The target was an acyl carrier protein from Pseudonocardiaceae, or possibly one domain of it: MTREDLSAAVVEELAAELTLGEHQVADTDELTGLPGSGSVQLLRVAARLERRFDIEFSDQGLFEAKTVGELTALVAEGLSVRGGA

The starting binder was an antibody Fv, with VH and VL each numbered sequentially: VH: DVQLQESGPSLVKPSQTLSLTCSVTGDSISSRSWSWIRKFPGNRLEYMGYVGDEGYTYYNPSLKSRISITRDTSKNQYYLDLNSVTTEDTATYYCANDRFDYWGQGTLVTVSA VL: DIVLTQSPATLSVTPGNSVSLSCRASQSIEDFFHWYQQKSHESPRLLIKYANRLASGIPSRFRGRGRGTRFRLSINSVETEDFGMYFCQQSYSHPVTFGGGTKLEIK

Modelled complex:
Amino acid sequence: MTREDLSAAVVEELAAELTLGEHQVADTDELTGLPGSGSVQLLRVAARLERRFDIEFSDQGLFEAKTVGELTALVAEGLSVRGGA
Amino acid sequence: DVQLQESGPSLVKPSQTLSLTCSVTGDSISSRSWSWIRKFPGNRLEYMGYVGDEGYTYYNPSLKSRISITRDTSKNQYYLDLNSVTTEDTATYYCANDRFDYWGQGTLVTVSA
Amino acid sequence: DIVLTQSPATLSVTPGNSVSLSCRASQSIEDFFHWYQQKSHESPRLLIKYANRLASGIPSRFRGRGRGTRFRLSINSVETEDFGMYFCQQSYSHPVTFGGGTKLEIK
Repeated sequence: MTREDLSAAVVEELAAELTLGEHQVADTDELTGLPGSGSVQLLRVAARLERRFDIEFSDQGLFEAKTVGELTALVAEGLSVRGGA
Repeated sequence: DVQLQESGPSLVKPSQTLSLTCSVTGDSISSRSWSWIRKFPGNRLEYMGYVGDEGYTYYNPSLKSRISITRDTSKNQYYLDLNSVTTEDTATYYCANDRFDYWGQGTLVTVSA
Repeated sequence: DIVLTQSPATLSVTPGNSVSLSCRASQSIEDFFHWYQQKSHESPRLLIKYANRLASGIPSRFRGRGRGTRFRLSINSVETEDFGMYFCQQSYSHPVTFGGGTKLEIK
């Protein structure tokens, strides 16, 4: 699974939760700056990503991730500690 | 344990379609992505593409419209079709899971007139 | 496509000595980088994932380092079972690409 694939999945989950088009979500966008974002919405996205990839985010990682790209990096970190590449 | 096994012809004539099967045991193919990779003479590896969840596919642009990867979840198999082959398609073909931690043993396919 | 350049092409070593293999990417791939071993008549075997994480069942004498564009694989005290081909691979962007390989052979 490539970083490109992970980014596409993160964008898809954010767009679905916030009722946005995927073109409205860029890697550099701040998570809190996305239209419709809030603590509940972002936690629901995180939970969906955990289920989709069978990973577990740390509380510190979720707190520190500020951009869409940083959330993607957090998914990659979760994958790196379980089996496979 | 997941196991993958390639099967198909070892000799294909130029301009024909190369067709291979990967049989998967120890996991269901319906919920994951499954890849084809080939190794040319001279040890060059090329990622060919995958078939994934809901039948979505990715194909390496180097293969353009010549490649098709399909699956049959009832048989727990997925397939490679490579059209219009030339001698430059001679390679060992591998199937592998999406994490590349399980590979088939590989099958040599020679394209020769 | 992201090009991975491995060096050296061939590395001759006496068992018990240590070696280092290099792989360079044509652009930053962060740590979306992996090492594989392939022995004669075998399929590729995942050794190192995400630049520095040992794959399941791989001996601790293997060690991966790097981030960005430059990566190394070290093998401390090479065993006779370690001879064969070594490939690097990036998973940063499509298409997934591999390096040209380094042959590790007995001196």

All structures and effects on binding were computed rather than measured.

The first step combined VL S93→T and VL H94→L, which were predicted to worsen binding greatly. In CDR-L3, S93 had only grazed target T2 and E4, but H94 had rested against target T2 and D5 and hydrogen-bonded to E4 and D5. The variant could not be placed reliably on the target. Leucine has no polar side-chain group to offer an aspartate, which may explain the loss, although the changes were not tested separately.

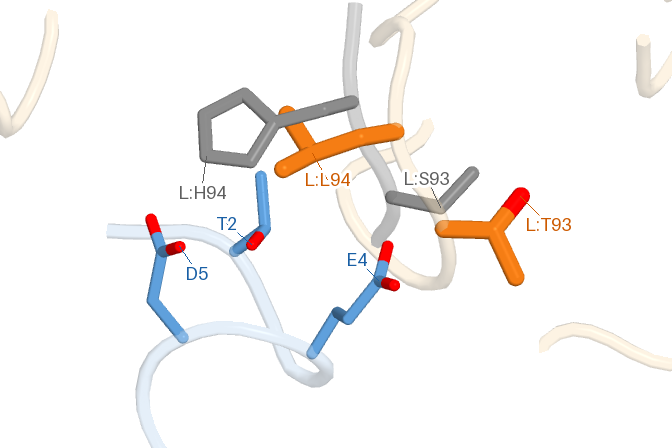
VL H94→L and S93→T near target T2, E4 and D5, with old side chains in gray, new ones in orange and target residues in blue. In every panel, a dashed line is a polar contact in that particular model; the text goes by what most predictions agree on, which may be fewer bonds.

In the variant with VL Y50→W and VL R53→L, modelled binding was far weaker than in the incumbent, still the starting design. In CDR-L2, Y50 had lain against target S80 and A85, while R53 had hydrogen-bonded to S80. No dependable complex emerged. The larger ring may have fitted poorly, and leucine could not have supplied the hydrogen bond.

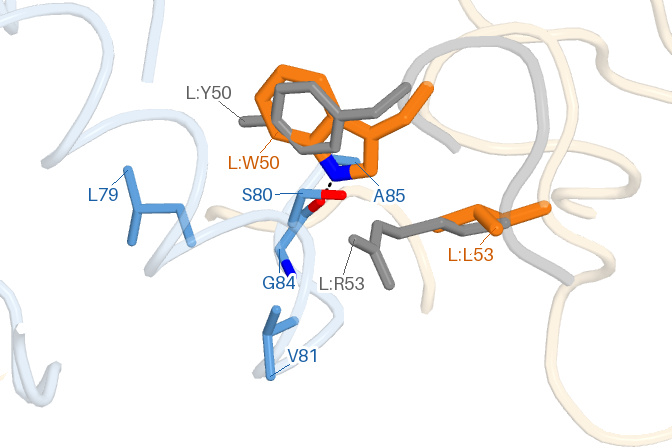
VL Y50→W and R53→L beside target L79, S80, V81 and A85.

VH R99→K with VL Y92→R sent predicted binding sharply down. VH R99, in CDR-H3, had engaged the target's C-terminal tail from G83 to A85. VL Y92 had leaned on target R3 and formed main-chain hydrogen bonds with R3 and E4. The new arrangement was uncertain, but an arginine next to target R3 would plausibly have been repelled.

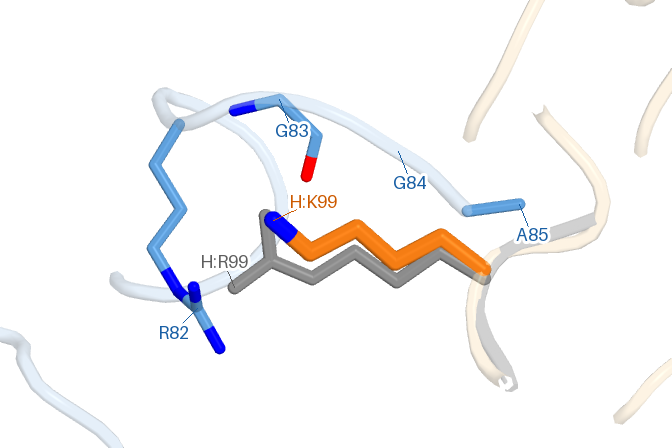
VH R99→K, overlaid on the earlier design's pose, with target R82 to A85.

The binder with VH D53→H and VL S91→A was expected to bind more avidly, and it became the incumbent. VH D53, in CDR-H2, had made no lasting contact, whereas histidine brushed target E12 and R52. VL A91 kept the serine's contact with target T2 and its main-chain bond to R3. Elsewhere, VH Y50 gained a hydrogen bond to target D5, VH R99 gained one to the backbone of target F53, and VH D98 settled against target M1, while VL L46 left target A85. The benefit may therefore have been indirect, and could not be assigned to either change.

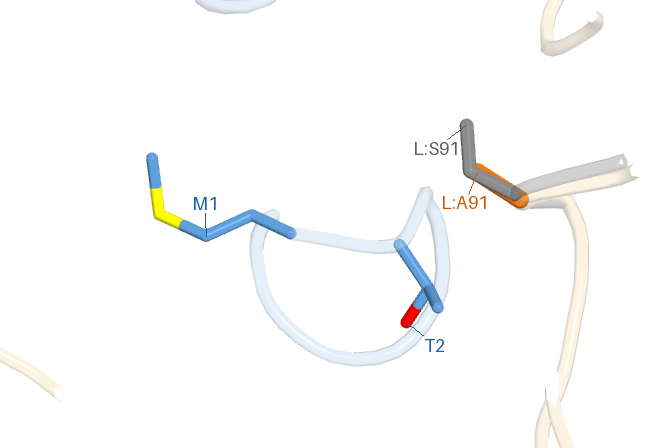
VL S91→A beside target M1 and T2.

Carrying VH Y50→R and VH D98→G, the binder was predicted to attach far less firmly. VH Y50 had hydrogen-bonded to target D5, and VH D98 had held target M1 through packing and a main-chain bond. Although arginine might seem a good partner for an aspartate, no credible binding mode was found. Loss of the ring, or a CDR-H3 loosened by glycine, could have been responsible.

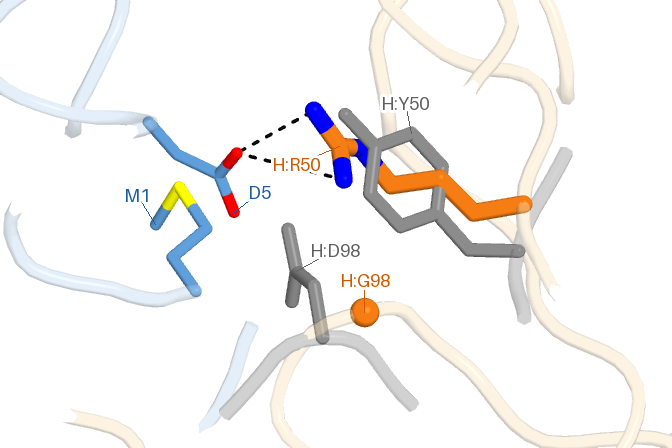
VH D98→G and Y50→R with target M1 and D5.

The next step paired VL E30→D with the reversion VL A91→S, which greatly worsened computed binding. VL E30, in CDR-L1, had formed a salt bridge with target R3; aspartate, equally charged but a methylene shorter, made no persistent contact. The restored serine kept the main-chain bond to target R3 but no longer pressed on T2. Since the starting design had accommodated that serine, the shorter acid was a plausible contributor.

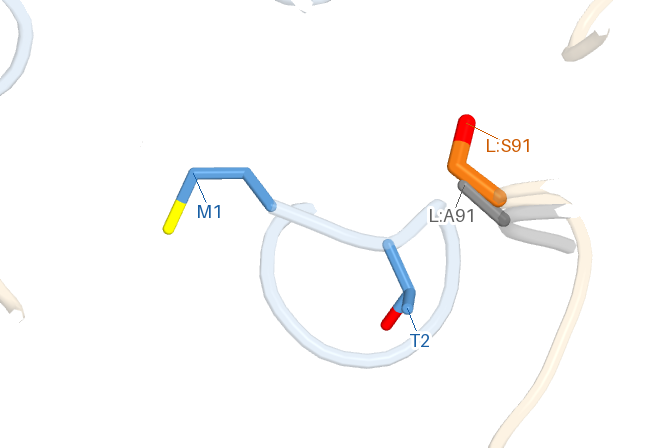
VL A91→S beside target M1 and T2.

In the variant with VL Y50→Q and VL Y92→G, the predicted association was much weaker than in the incumbent. VL Y50 had covered target L79, S80 and A85 and hydrogen-bonded to the A85 backbone, whereas glutamine merely skimmed A76 and S80. Glycine at VL 92 lost both the packing on target R3 and the main-chain bonds to R3 and E4, suggesting that the side chain had helped to position the backbone.

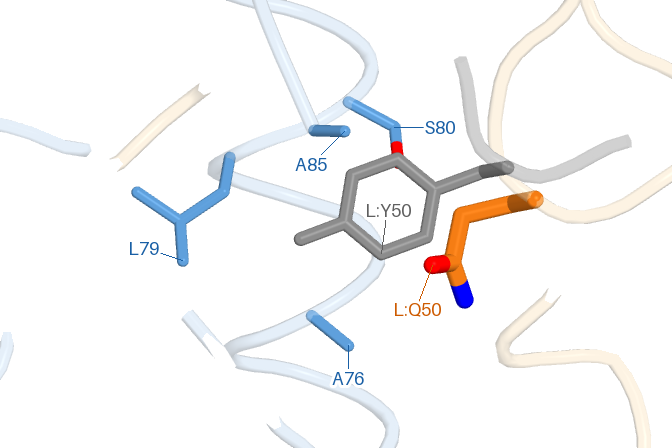
VL Y50→Q among target A76, L79, S80 and A85.

VL Y92→T with VL S93→N put modelled binding far below that of the incumbent. The serine had scarcely met the target, but the tyrosine had been closely engaged with target R3 and E4. The variant had no trustworthy placement, so it could only be inferred that a small, branched threonine was a poor substitute for the ring.

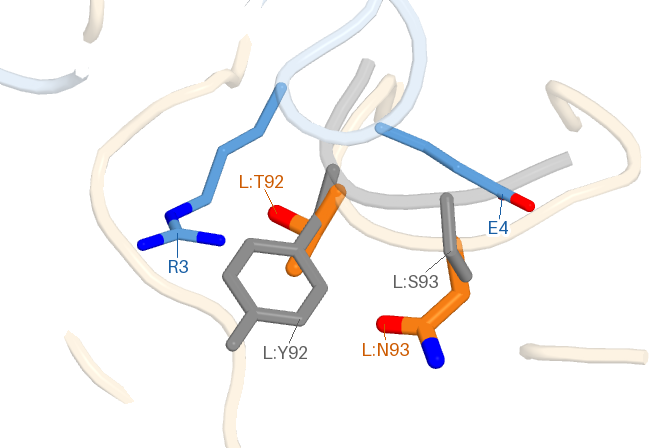
VL Y92→T and S93→N, overlaid on the earlier design's pose, with target R3 and E4.

The binder with VH F100→R and VL Y92→R was expected to bind far less avidly. VH F100 had only lightly touched target M1, while VL Y92 had packed against target R3. Again the complex could not be modelled with confidence. Repulsion from target R3 was one possible cause, and disturbance of CDR-H3 by a charge in place of phenylalanine was another.

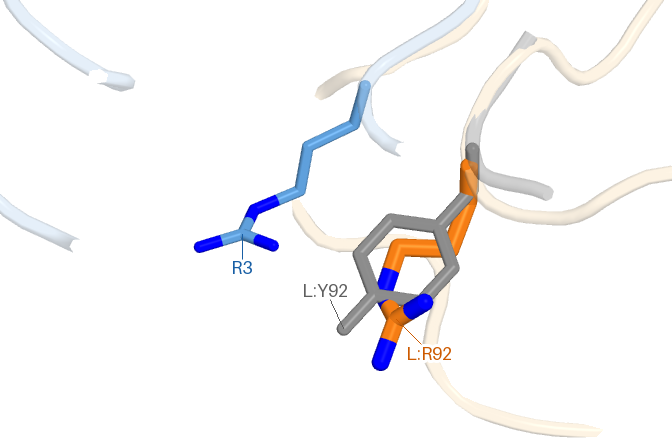
VL Y92→R, overlaid on the earlier design's pose, with target R3.

Carrying VL K49→H and VL Y50→V, the binder was predicted to attach less firmly. The framework lysine had hydrogen-bonded to the backbone of target R82 and G84, and the tyrosine had spanned target L79, S80 and A85. Both replacements packed only against target S80, and VH R99 also lost its hold on target G84 and A85. The shorter side chains apparently lacked the reach to secure the tail.

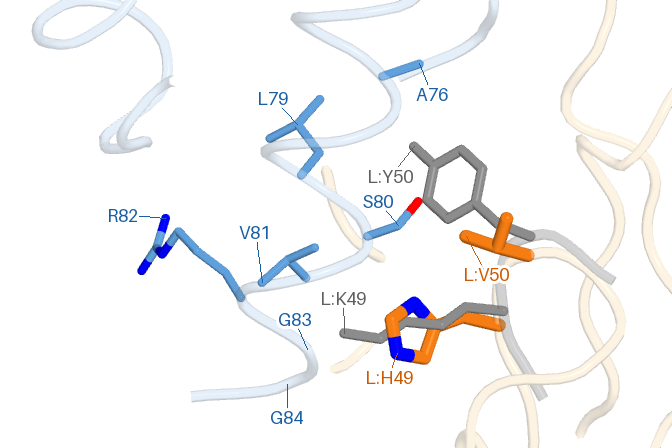
VL K49→H and Y50→V near target A76 and L79 to G84.

Next came VL F32→Y and VL R53→K, which left computed binding about the same and were not retained. Tyrosine lay against target R3 and A76 just as phenylalanine had, so the added hydroxyl seemed to be tolerated. Lysine gave up the arginine's hydrogen bond to target S80, and VH R99 lost contacts with target G83 and A85. These losses carried no evident net cost.

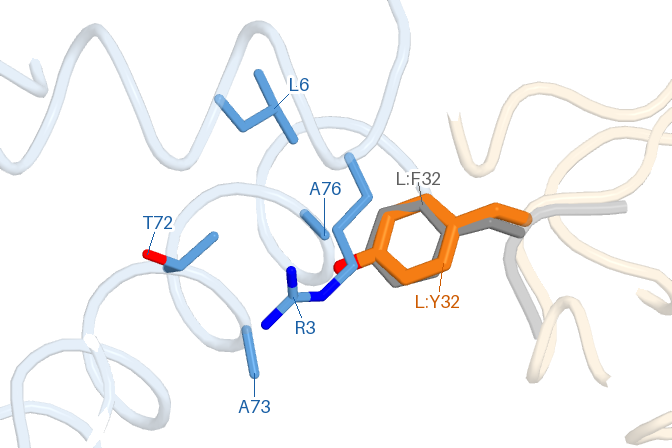
VL F32→Y with target R3, L6, T72, A73 and A76.

In the variant with VH R99→N and VL Y92→W, modelled binding was stronger, and both changes passed into the incumbent. Asparagine relinquished the arginine's bonds to the backbone of target F53, G83 and A85, and only brushed M1, L79 and R82. Tryptophan preserved the tyrosine's contacts with target R3 and E4. Around them, VH D101 and VL H34 released the tip of the tail, while VH D98 gained a salt bridge with target R82, and VL K49 and R53 gained packing on target S80 and V81, respectively. Removing a positive charge may have let target R82 approach, and the broader ring may have covered R3 better, but the two effects were not separated.

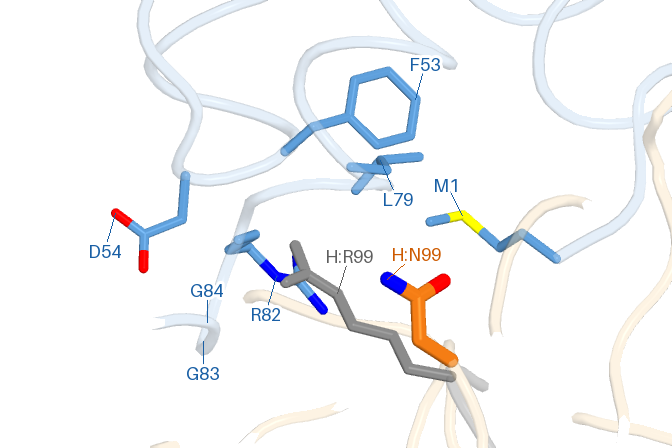
VH R99→N among target M1, F53, L79, R82 and G83.

VH Y56→F with VL F32→L lowered predicted binding steeply. Either ring at VH 56 made only glancing contact with target E12. Leucine at VL 32 still met target R3 but no longer reached A76, and VL K49 and R53 lost contacts with target S80 and V81. An aromatic ring at VL 32 may thus have helped to seat the binder across both segments of the target.

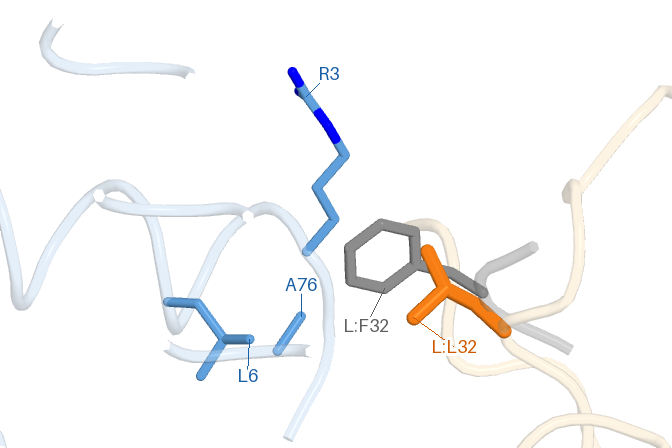
VL F32→L with target R3, L6 and A76.

The binder with VH R32→K and VL H94→N was expected to bind more avidly, and it replaced the incumbent. In CDR-H1, lysine kept the salt bridge to target D54 and added packing against it, though it remained near the like-charged target R82. Asparagine retained the histidine's contact with target T2 and its hydrogen bonds to E4 and D5, giving up only the packing on D5. A compact amide evidently could serve this polar site, but such modest differences did not reveal which change produced the gain.

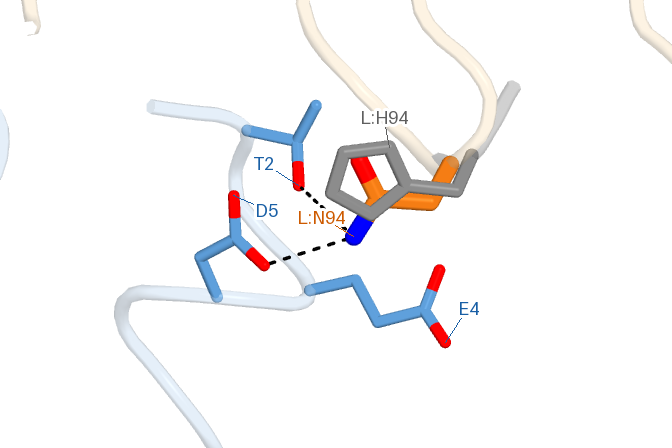
VL H94→N beside target T2, E4 and D5.

Carrying VH K32→D and VL N94→I, the binder was predicted to attach much less firmly. The first change put an acid where lysine had paired with target D54, and the second removed the polar side chain facing target D5. No reliable complex was obtained. Charge repulsion and lost hydrogen bonding were both plausible causes, the latter consistent with the earlier leucine at VL 94.

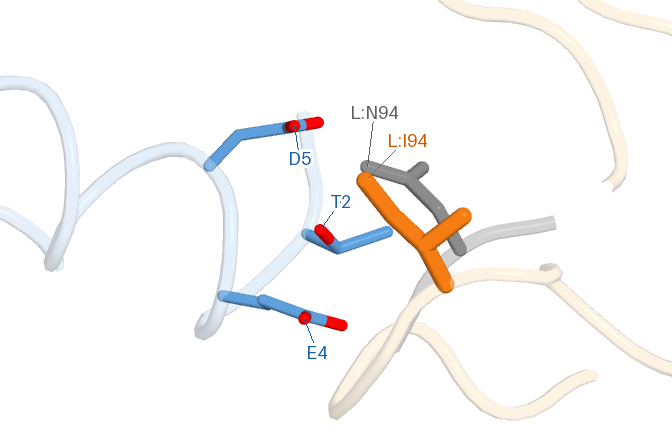
VL N94→I beside target T2, E4 and D5.

Another step introduced VH Y102→I and VL F32→W, which worsened computed binding. Neither residue at VH 102 made sustained contact with the target. Tryptophan added target T2 and L6 to the phenylalanine's contacts with R3 and A76, and VL Y50 also reached A76. However, VL W92 lost its main-chain bond to target R3, VL N94 its packing on target T2, and VL R53 its packing on target S80. The larger ring may have gained contact at its neighbours' expense.

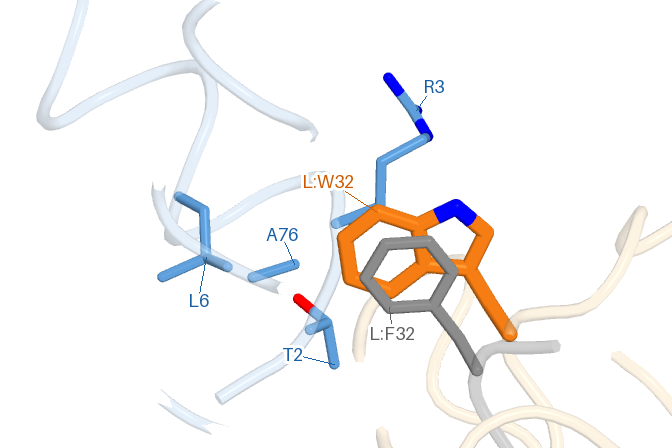
VL F32→W with target T2, R3, L6 and A76.

In the variant with VH K32→R and VH N99→F, predicted binding was weaker than in the incumbent. Phenylalanine nestled among target M1, L6, F53 and L79, where asparagine had only skirted L79 and R82. Yet the salt bridges from VH 32 to target D54 and from VH D98 to target R82 disappeared, as did hydrogen bonds from VL K49 and R53 to target S80. Arginine at VH 32 had reached D54 earlier, so the new ring may have displaced these polar contacts, although it was not tested alone.

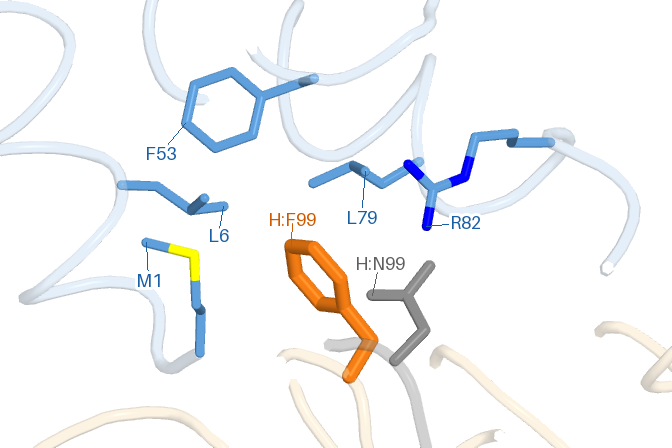
VH N99→F among target M1, L6, F53, L79 and R82.

The best design overall therefore carried VH R32→K, D53→H and R99→N together with VL S91→A, Y92→W and H94→N. Its interface was modelled with confidence, and it was predicted to bind far better than the starting design.

Its sequence was: VH: DVQLQESGPSLVKPSQTLSLTCSVTGDSISSKSWSWIRKFPGNRLEYMGYVGHEGYTYYNPSLKSRISITRDTSKNQYYLDLNSVTTEDTATYYCANDNFDYWGQGTLVTVSA VL: DIVLTQSPATLSVTPGNSVSLSCRASQSIEDFFHWYQQKSHESPRLLIKYANRLASGIPSRFRGRGRGTRFRLSINSVETEDFGMYFCQQAWSNPVTFGGGTKLEIK

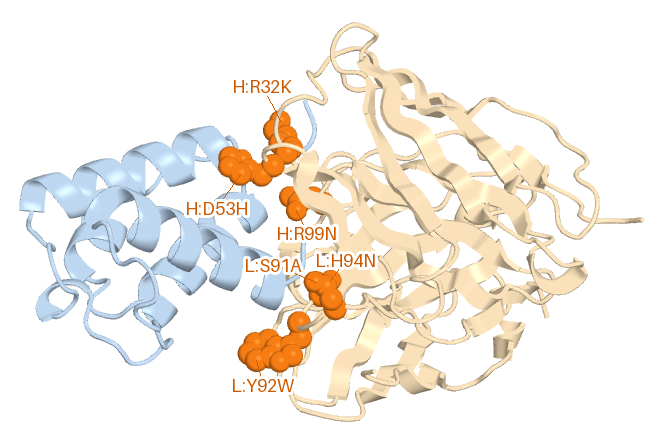
The whole final complex, with the target in pale blue, the binder in pale orange and side chains that differ from the start as orange spheres.

Taken together, the predictions favored a binder that held both the target's N-terminal residues, M1 to D5, and the region around S80 and R82. Because changes came in pairs, preferences at single positions remained inferences. At the N-terminus, the favored arrangement had main-chain bonds from a small VL 91 and an aromatic VL 92, phenylalanine or tyrosine at VL 32 across target R3 and A76, and hydrogen-bonding partners for target D5 in VL N94 and VH Y50. Near the C-terminus, it had VL K49, Y50 and a long basic residue at VL 53 around target S80. VH D98 linked target M1 and R82 beside a small, neutral VH 99, while VH K32 paired with target D54 and VH H53 rested on target R52.

The predictions disfavored variants with aliphatic residues at VL 94, non-aromatic residues at VL 92, leucine or tryptophan at VL 32, a shortened VL E30, an acid at VH 32, or any tested replacement of either Y50. They also disfavored extra hydrophobic bulk when it came at the cost of established salt bridges and hydrogen bonds.